Sequence changes in a minibinder against a GCN5-related N-acetyltransferase

The target is a GCN5-related N-acetyltransferase from Bacillaceae, a member of an enzyme family that typically transfers acetyl groups from acetyl-CoA. The site spans a helical stretch bearing both nonpolar and acidic side chains, neighbouring strands, and loops rich in charged residues and tryptophan.

Target sequence: MIREMKEEDLERVVEIVAANNPTLADLARCDISEGHRKETARFFVAEENRHVVGVMGYEKDRWGVQDIYWAIWLFVDPIWQRRGIATKLYGHIEEELRRLGCRKVYLDVGNESEHEAAIAFHKANGFVLEGYLRDYWSDGEDFLIFAKRLS

Starting binder, a helical design of 64 residues: SDLPPWEQSLAEVREAVLALTPEEAAEYIRIAYPDPYQRRDFLLRLSDKMPAGKFRRVLELLSE

Here is the predicted structure of the unmutated complex.
Amino acid sequence: MIREMKEEDLERVVEIVAANNPTLADLARCDISEGHRKETARFFVAEENRHVVGVMGYEKDRWGVQDIYWAIWLFVDPIWQRRGIATKLYGHIEEELRRLGCRKVYLDVGNESEHEAAIAFHKANGFVLEGYLRDYWSDGEDFLIFAKRLS
Amino acid sequence: SDLPPWEQSLAEVREAVLALTPEEAAEYIRIAYPDPYQRRDFLLRLSDKMPAGKFRRVLELLSE
């Protein structure tokens, strides 16, 4: 089941982020909490057997293009991975974005352990790699931008 | 460094920040990345370079 995140879910969501990458836990807590509280982002959780096992959010475009959104903070509990949970989360987000009149949704690859796995997952969800800026952040740190047209 | 942060590369700013106390680092980041999206992008690329306790303290200070 996919539902909107509640304030009570925050610590469990942070646990899921930490299970995937412990170094992101504190930033996730701050960014997700602030985005939820200030309503600058919307977050959704996946539940299995009444337990939160995944998270994904979206926010408006950082450059203010009204019909552009960015997907953020996609994580699934490692025990529950490879069971279509990430796909269900994105499917729900996509429905929300279509209802909002979103033309295109963007995302970038964060501190993921492997670019190939991220590329394969996003392609499977209909995303296209539109930006591949080598050494953008620093030497050896590429900036990958995926996009999916919704209208 | 005498150069303002926006005239330095990400790698240079990251090295400078890692050498500072949490209080100094938070102030440097506040000046270097006043835009919330740029700040988050920098923090994402700092999180695996800084000891967890120090990073948490920097985030707390930035929230003030």

All structures and effects on binding described here are computed, and none has been measured.

In the starting model, binder helices 3 and 4 lie against target T23, D26, L27 and C30. Helix 3 also meets the charged target residues D31, E59 and R62, while helices 1 and 3 both reach the target loop carrying W137, S138 and E141. Each mutant is made from, and compared with, the best design at that point, called the parent. All changes are in the binder.

1. The mutant carrying L44E and A52V is predicted to destabilize the complex greatly. In the parent, binder L44 on helix 3 rests against target L27, while binder A52 on helix 4 only grazes target D26. The mutant cannot be placed reliably, so its contacts are unknown. A carboxylate is a poor partner for leucine, which makes L44E the likelier cause, although the changes are not separated here.

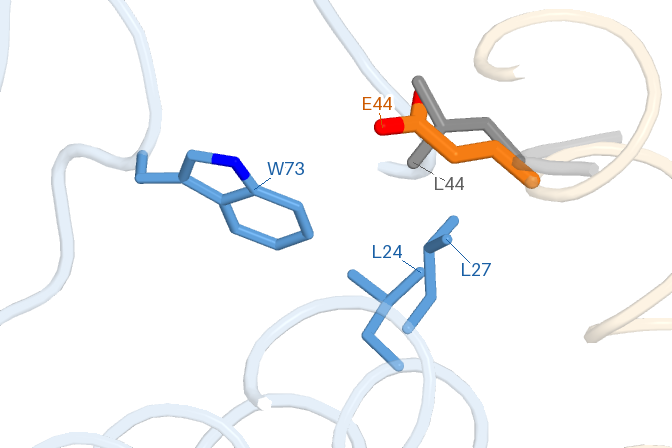
L44E is overlaid on the parent's pose, with the old side chain in gray, the new one in orange, and target L24, L27 and W73 in blue. The close-ups each come from a single predicted structure, whose polar contacts are dashed; the discussion ignores those that don't recur across predictions.

2. With Y37F and S47W, both on helix 3, computed binding goes down sharply. Binder Y37 lies against target R62 and binder S47 against target T23 in the parent, but no dependable arrangement emerges for the mutant. Losing the tyrosine hydroxyl in polar surroundings could be costly, as could fitting an indole where a serine sits.

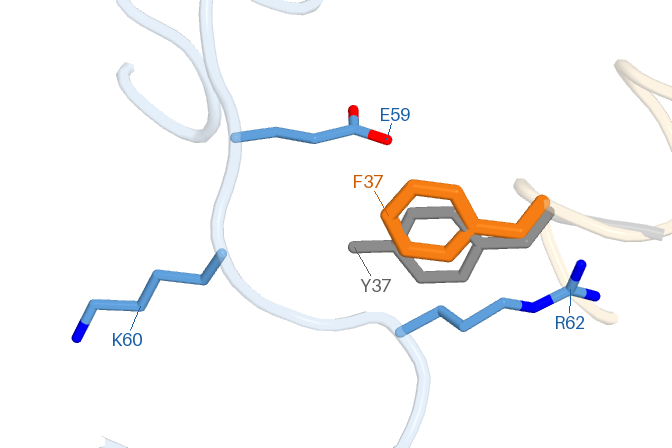
Y37F is superimposed on the parent's pose beside target E59, K60 and R62.

3. S47A on its own is predicted to be highly damaging. The alanine still touches target T23, as the serine does, and binder Y37 gains a contact with target E59. The change removes a hydroxyl, but the contacts do not explain so large a loss.

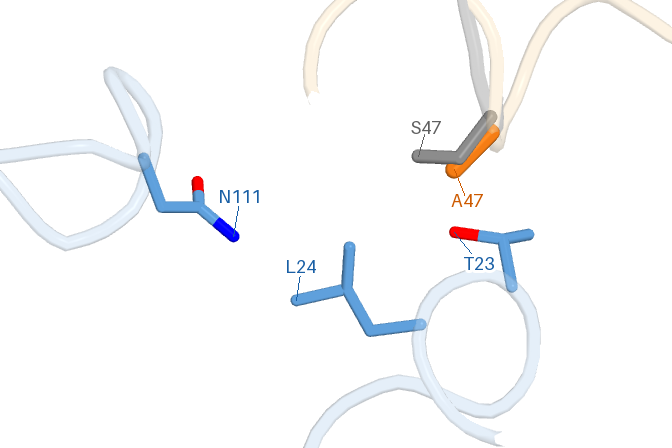
S47A is shown with target T23, L24 and N111.

4. L43Y lowers computed binding by a wide margin. Binder L43 on helix 3 joins binder L44, F55 and L59 in a nonpolar cluster around target L27. With tyrosine there, the binder's position becomes uncertain. The longer, rigid side chain and its polar tip may fit this cluster poorly.

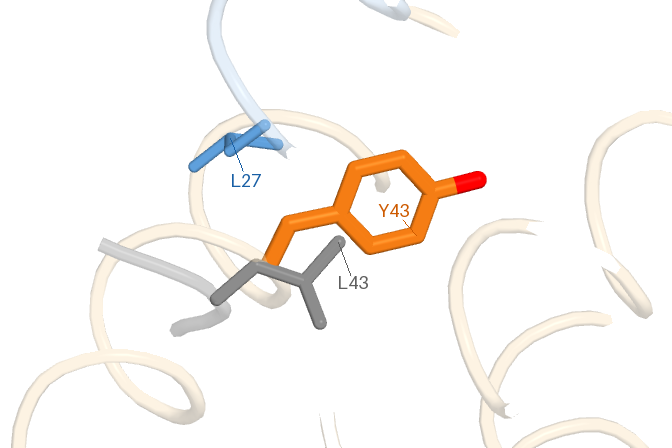
L43Y is overlaid on the parent's pose next to target L27.

5. Together, S47A and D48S are predicted to stabilize the complex, and this mutant becomes the parent. Both helix 3 positions contact target T23 before and after. Since S47A alone is unfavorable, the gain points to D48S, at least when alanine occupies position 47. One plausible reading is that a small neutral side chain is easier to bury against threonine than a carboxylate, particularly on an acidic target surface.

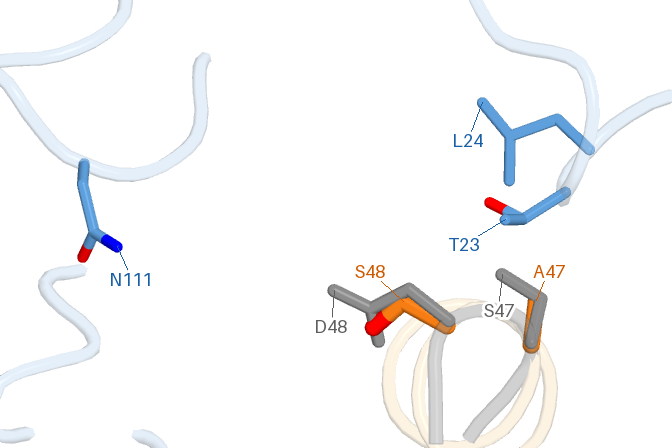
S47A and D48S are shown with target T23, L24 and N111.

6. The pairing of R40E with A47E is predicted to be severely damaging. In the parent, binder R40 on helix 3 forms salt bridges with target D31 and E59, despite the nearby positive charge of target R62, and binder A47 sits against target T23. The mutant yields no trustworthy model of the complex. Reversing the charge at position 40 probably turns attraction into repulsion, though the glutamate at 47 may contribute too.

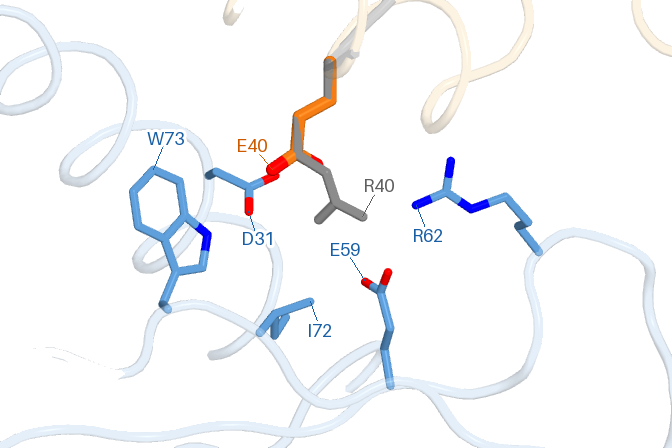
R40E is placed on the parent's pose among target D31, E59, R62, I72 and W73.

7. A52P is predicted to be tolerated, leaving computed binding essentially unchanged. Like alanine, proline at this helix 4 position only brushes target D26, consistent with a peripheral role. The change is not carried forward.

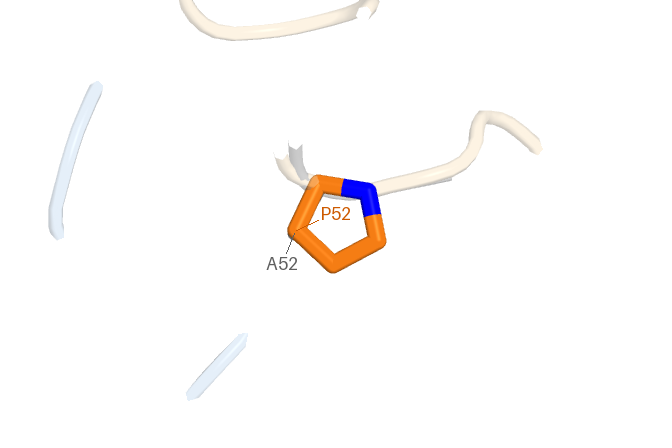
A52P is shown with no target residue near enough to draw.

8. Computed binding falls steeply when R40F is combined with S48G. The parent's R40 pairs with target D31 and E59, and its S48 touches target T23, whereas the mutant has no well-defined placement. Phenylalanine cannot form salt bridges, and glycine tends to loosen a helix, so either change could be responsible.

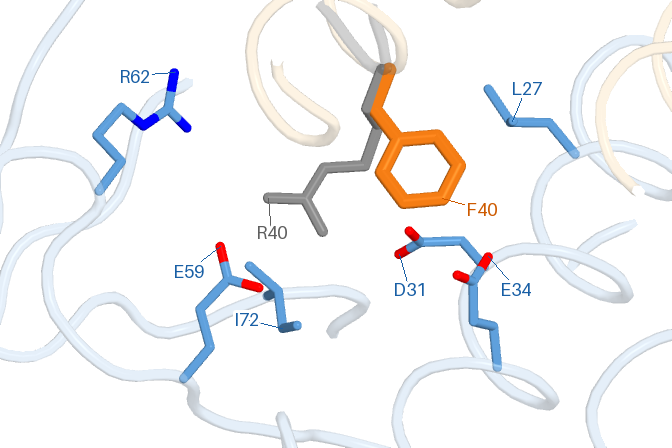
R40F is overlaid on the parent's pose with target L27, D31, E34, E59, R62 and I72.

9. A11D with R40Y is predicted to destabilize the complex strongly. Binder A11 on helix 1 has only glancing contact with target W137 and S138, while binder R40 engages target D31 and E59. The new contacts cannot be assigned with confidence. Tyrosine can donate a hydrogen bond but lacks the positive charge that these carboxylates appear to favor, and a further penalty from the aspartate cannot be excluded.

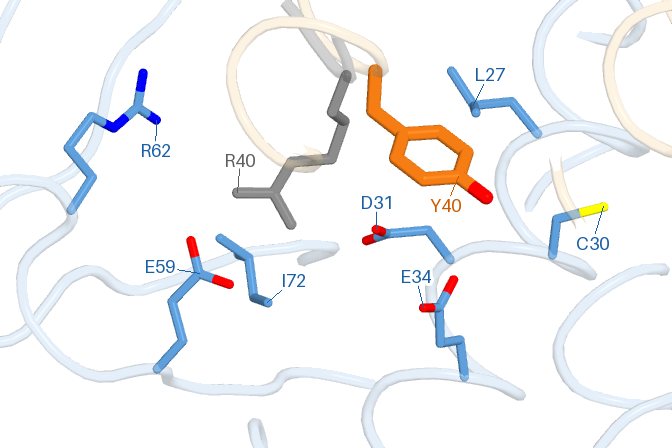
R40Y is superimposed on the parent's pose with target L27, C30, D31, E34, E59, R62 and I72.

10. For L44A, the predicted loss of binding is large. Leucine at this binder position sits firmly against target L27, whereas alanine scarcely reaches target L24 and L27. Nonpolar character alone therefore seems insufficient, and the side chain probably needs enough bulk to fill the space against the target helix.

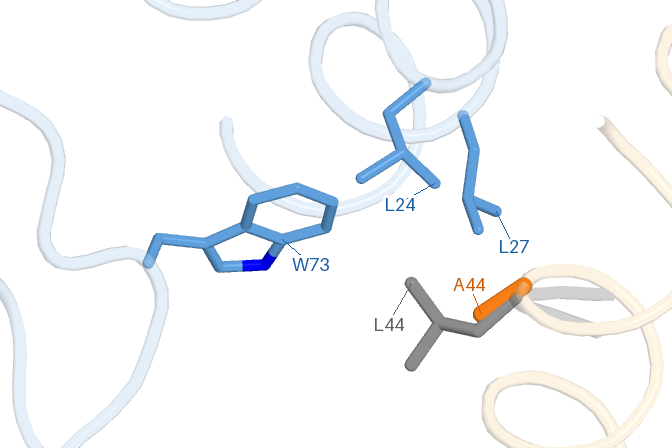
L44A is shown with target L24, L27 and W73.

11. The mutant with R14L and R56A is predicted to bind far more weakly. In the parent, binder R14 on helix 1 hydrogen-bonds to target S138 and forms a salt bridge with target E141, while binder R56 on helix 4 pairs with target D26. The modelled complex is unreliable after the changes. Neither replacement can make these polar interactions, which suggests that at least one of the arginines matters.

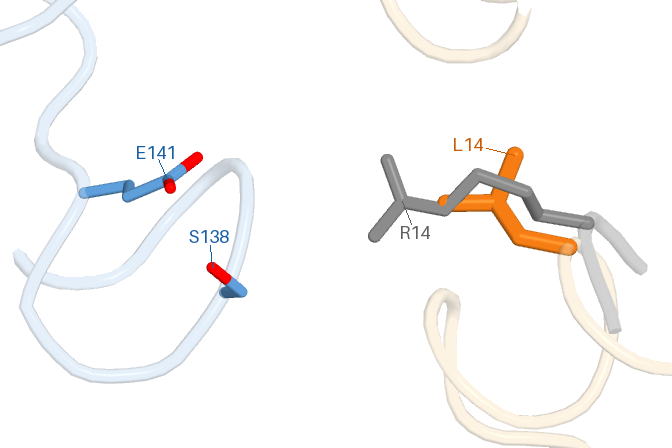
R14L is shown with target S138 and E141.

12. A47L is predicted to be very damaging. Binder A47 fits against target T23, but the leucine mutant settles into no convincing position. Crowding is a reasonable inference, and it agrees with the poor results for the mutants that include tryptophan or glutamate here.

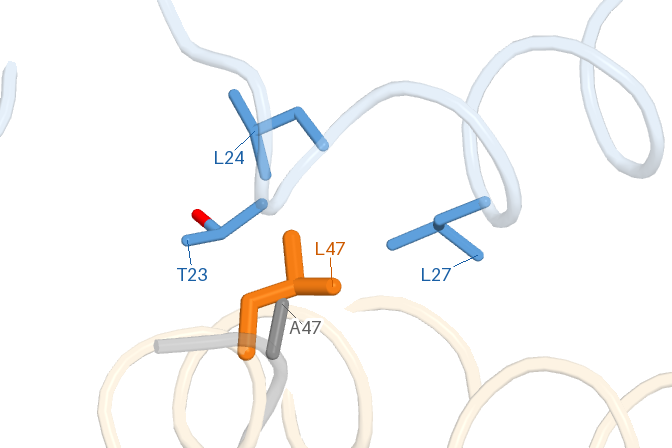
A47L is placed on the parent's pose beside target T23, L24 and L27.

13. With Q38R, computed binding goes up, and the mutant becomes the parent. Neither glutamine nor arginine at this helix 3 position makes a persistent contact with the target, so direct contacts do not account for the gain. Added positive charge may complement the acidic site at longer range.

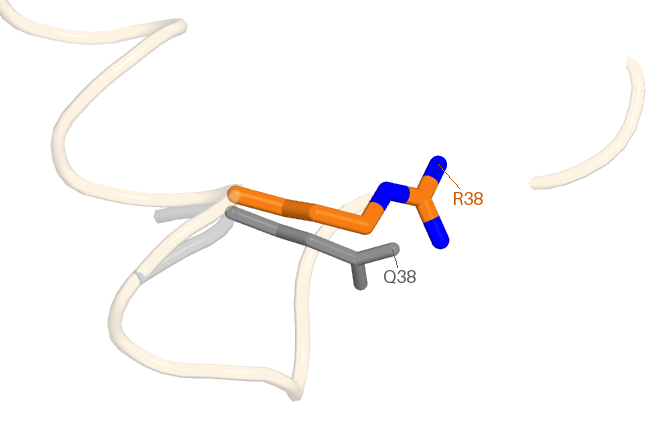
Q38R is shown without target residues, as none is close enough to draw.

14. R40K is predicted to destabilize the complex substantially. Lysine keeps the contact with target D31 and the salt bridges to target D31 and E59, but a bridge that the current parent makes between binder R45 and target D108 disappears. Positive charge alone appears insufficient at position 40. The reach and hydrogen-bonding geometry of arginine may matter, although the contacts leave the size of the loss unexplained.

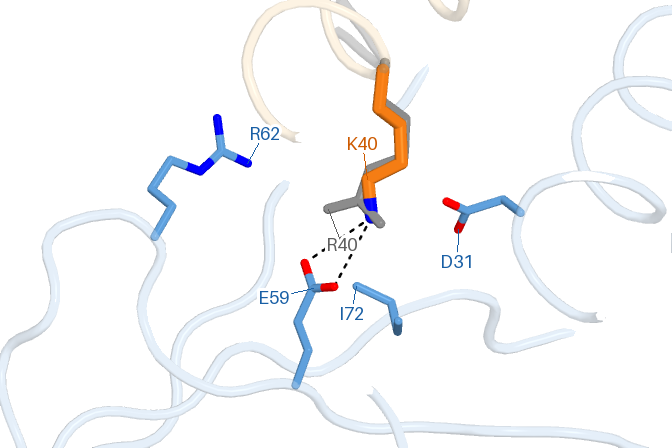
R40K is shown with target D31, E59, R62 and I72.

15. The combination of L10F and E12Q on helix 1 is predicted to be advantageous, and both changes pass into the parent. Binder position 10 lies against target W137 before and after, while position 12 has no lasting target contact in either form. Phenylalanine may offer the indole a broader surface, but its effect is not separated from the removal of a negative charge. The bridge from binder R45 to target D108 is lost here too, which suggests that it is dispensable and is unlikely to explain the R40K result alone.

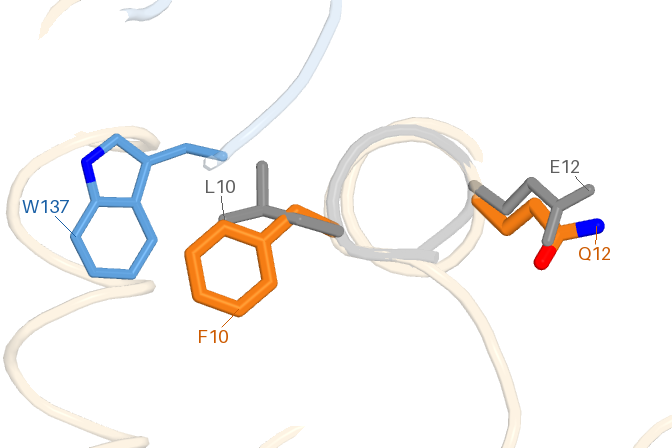
L10F and E12Q are shown with target W137.

16. L43N sends computed binding down markedly. Asparagine still contacts target L27, as leucine does, but binder L59 loses its contact with target C30. A polar amide probably suits the nonpolar cluster poorly and may disturb the seating of neighbouring helix 4.

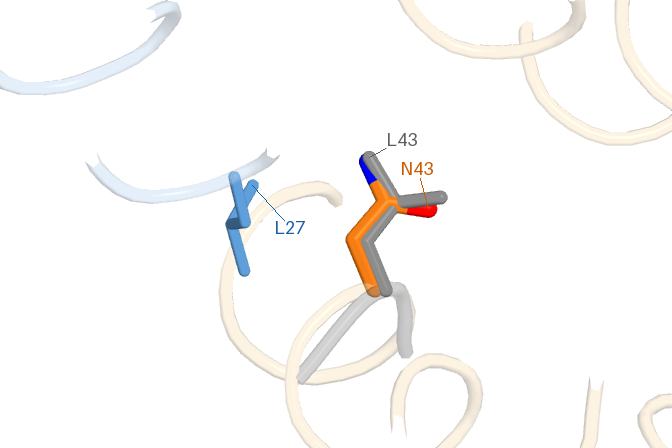
L43N is shown beside target L27.

17. Y37Q is predicted to weaken the complex greatly. The parent's tyrosine lies against target R62, whereas the glutamine mutant cannot be positioned with any certainty. A flat ring may support the arginine better than a flexible amide does. Whether the hydroxyl also matters remains open, because Y37F appears only alongside S47W.

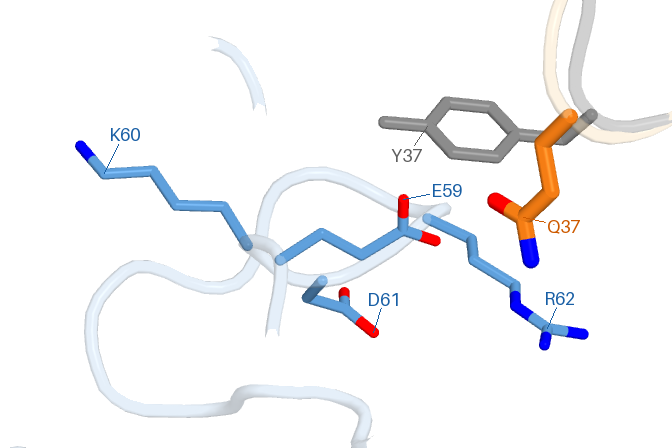
Y37Q is overlaid on the parent's pose with target E59, K60, D61 and R62.

The best design overall is mutant 15, which carries L10F, E12Q, Q38R, S47A and D48S. Its computed binding is far better than that of the starting design, and its interface is modelled with confidence.

Final sequence: SDLPPWEQSFAQVREAVLALTPEEAAEYIRIAYPDPYRRRDFLLRLASKMPAGKFRRVLELLSE

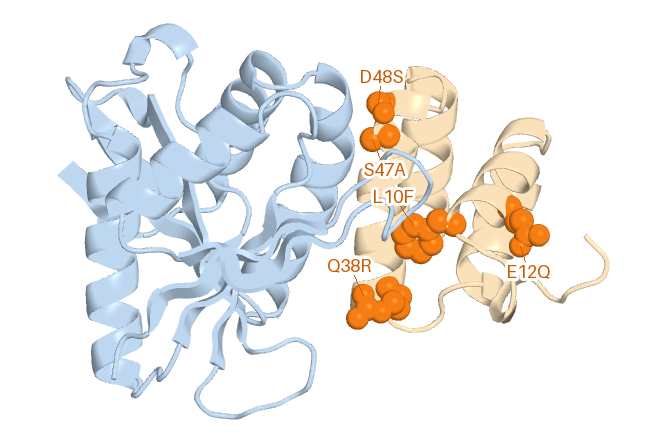
The whole final complex is shown with the target in pale blue, the binder in pale orange, and the side chains that differ from the start as orange spheres.

The predictions favor a binder that surrounds target L27 with nonpolar side chains, here L43, L44, F55 and L59. Leucine is the best of the residues tried at binder positions 43 and 44. Against target T23, the preferred binder pair is the small, neutral A47 and S48, with alanine faring well only in the company of that serine. The charged part of the site favors arginine at binder position 40, facing target D31 and E59, and tyrosine at 37, against target R62. Binder D41 also forms a salt bridge with target R62, but like R45, F55 and L59 of the binder, it is never varied.

At the edges of the interface, the favored design sets binder F10 against target W137, binder R14 against target S138 and E141, and binder R56 against target D26. Every retained mutant also makes the binder's net charge more positive, a trend that suits an acidic site without proving the cause. The predictions argue against replacing binder R40, even with lysine, and against removing R14 and R56 together. They also disfavor a small or charged residue at binder position 44, tyrosine or asparagine at 43, bulk at 47, and glutamine at 37.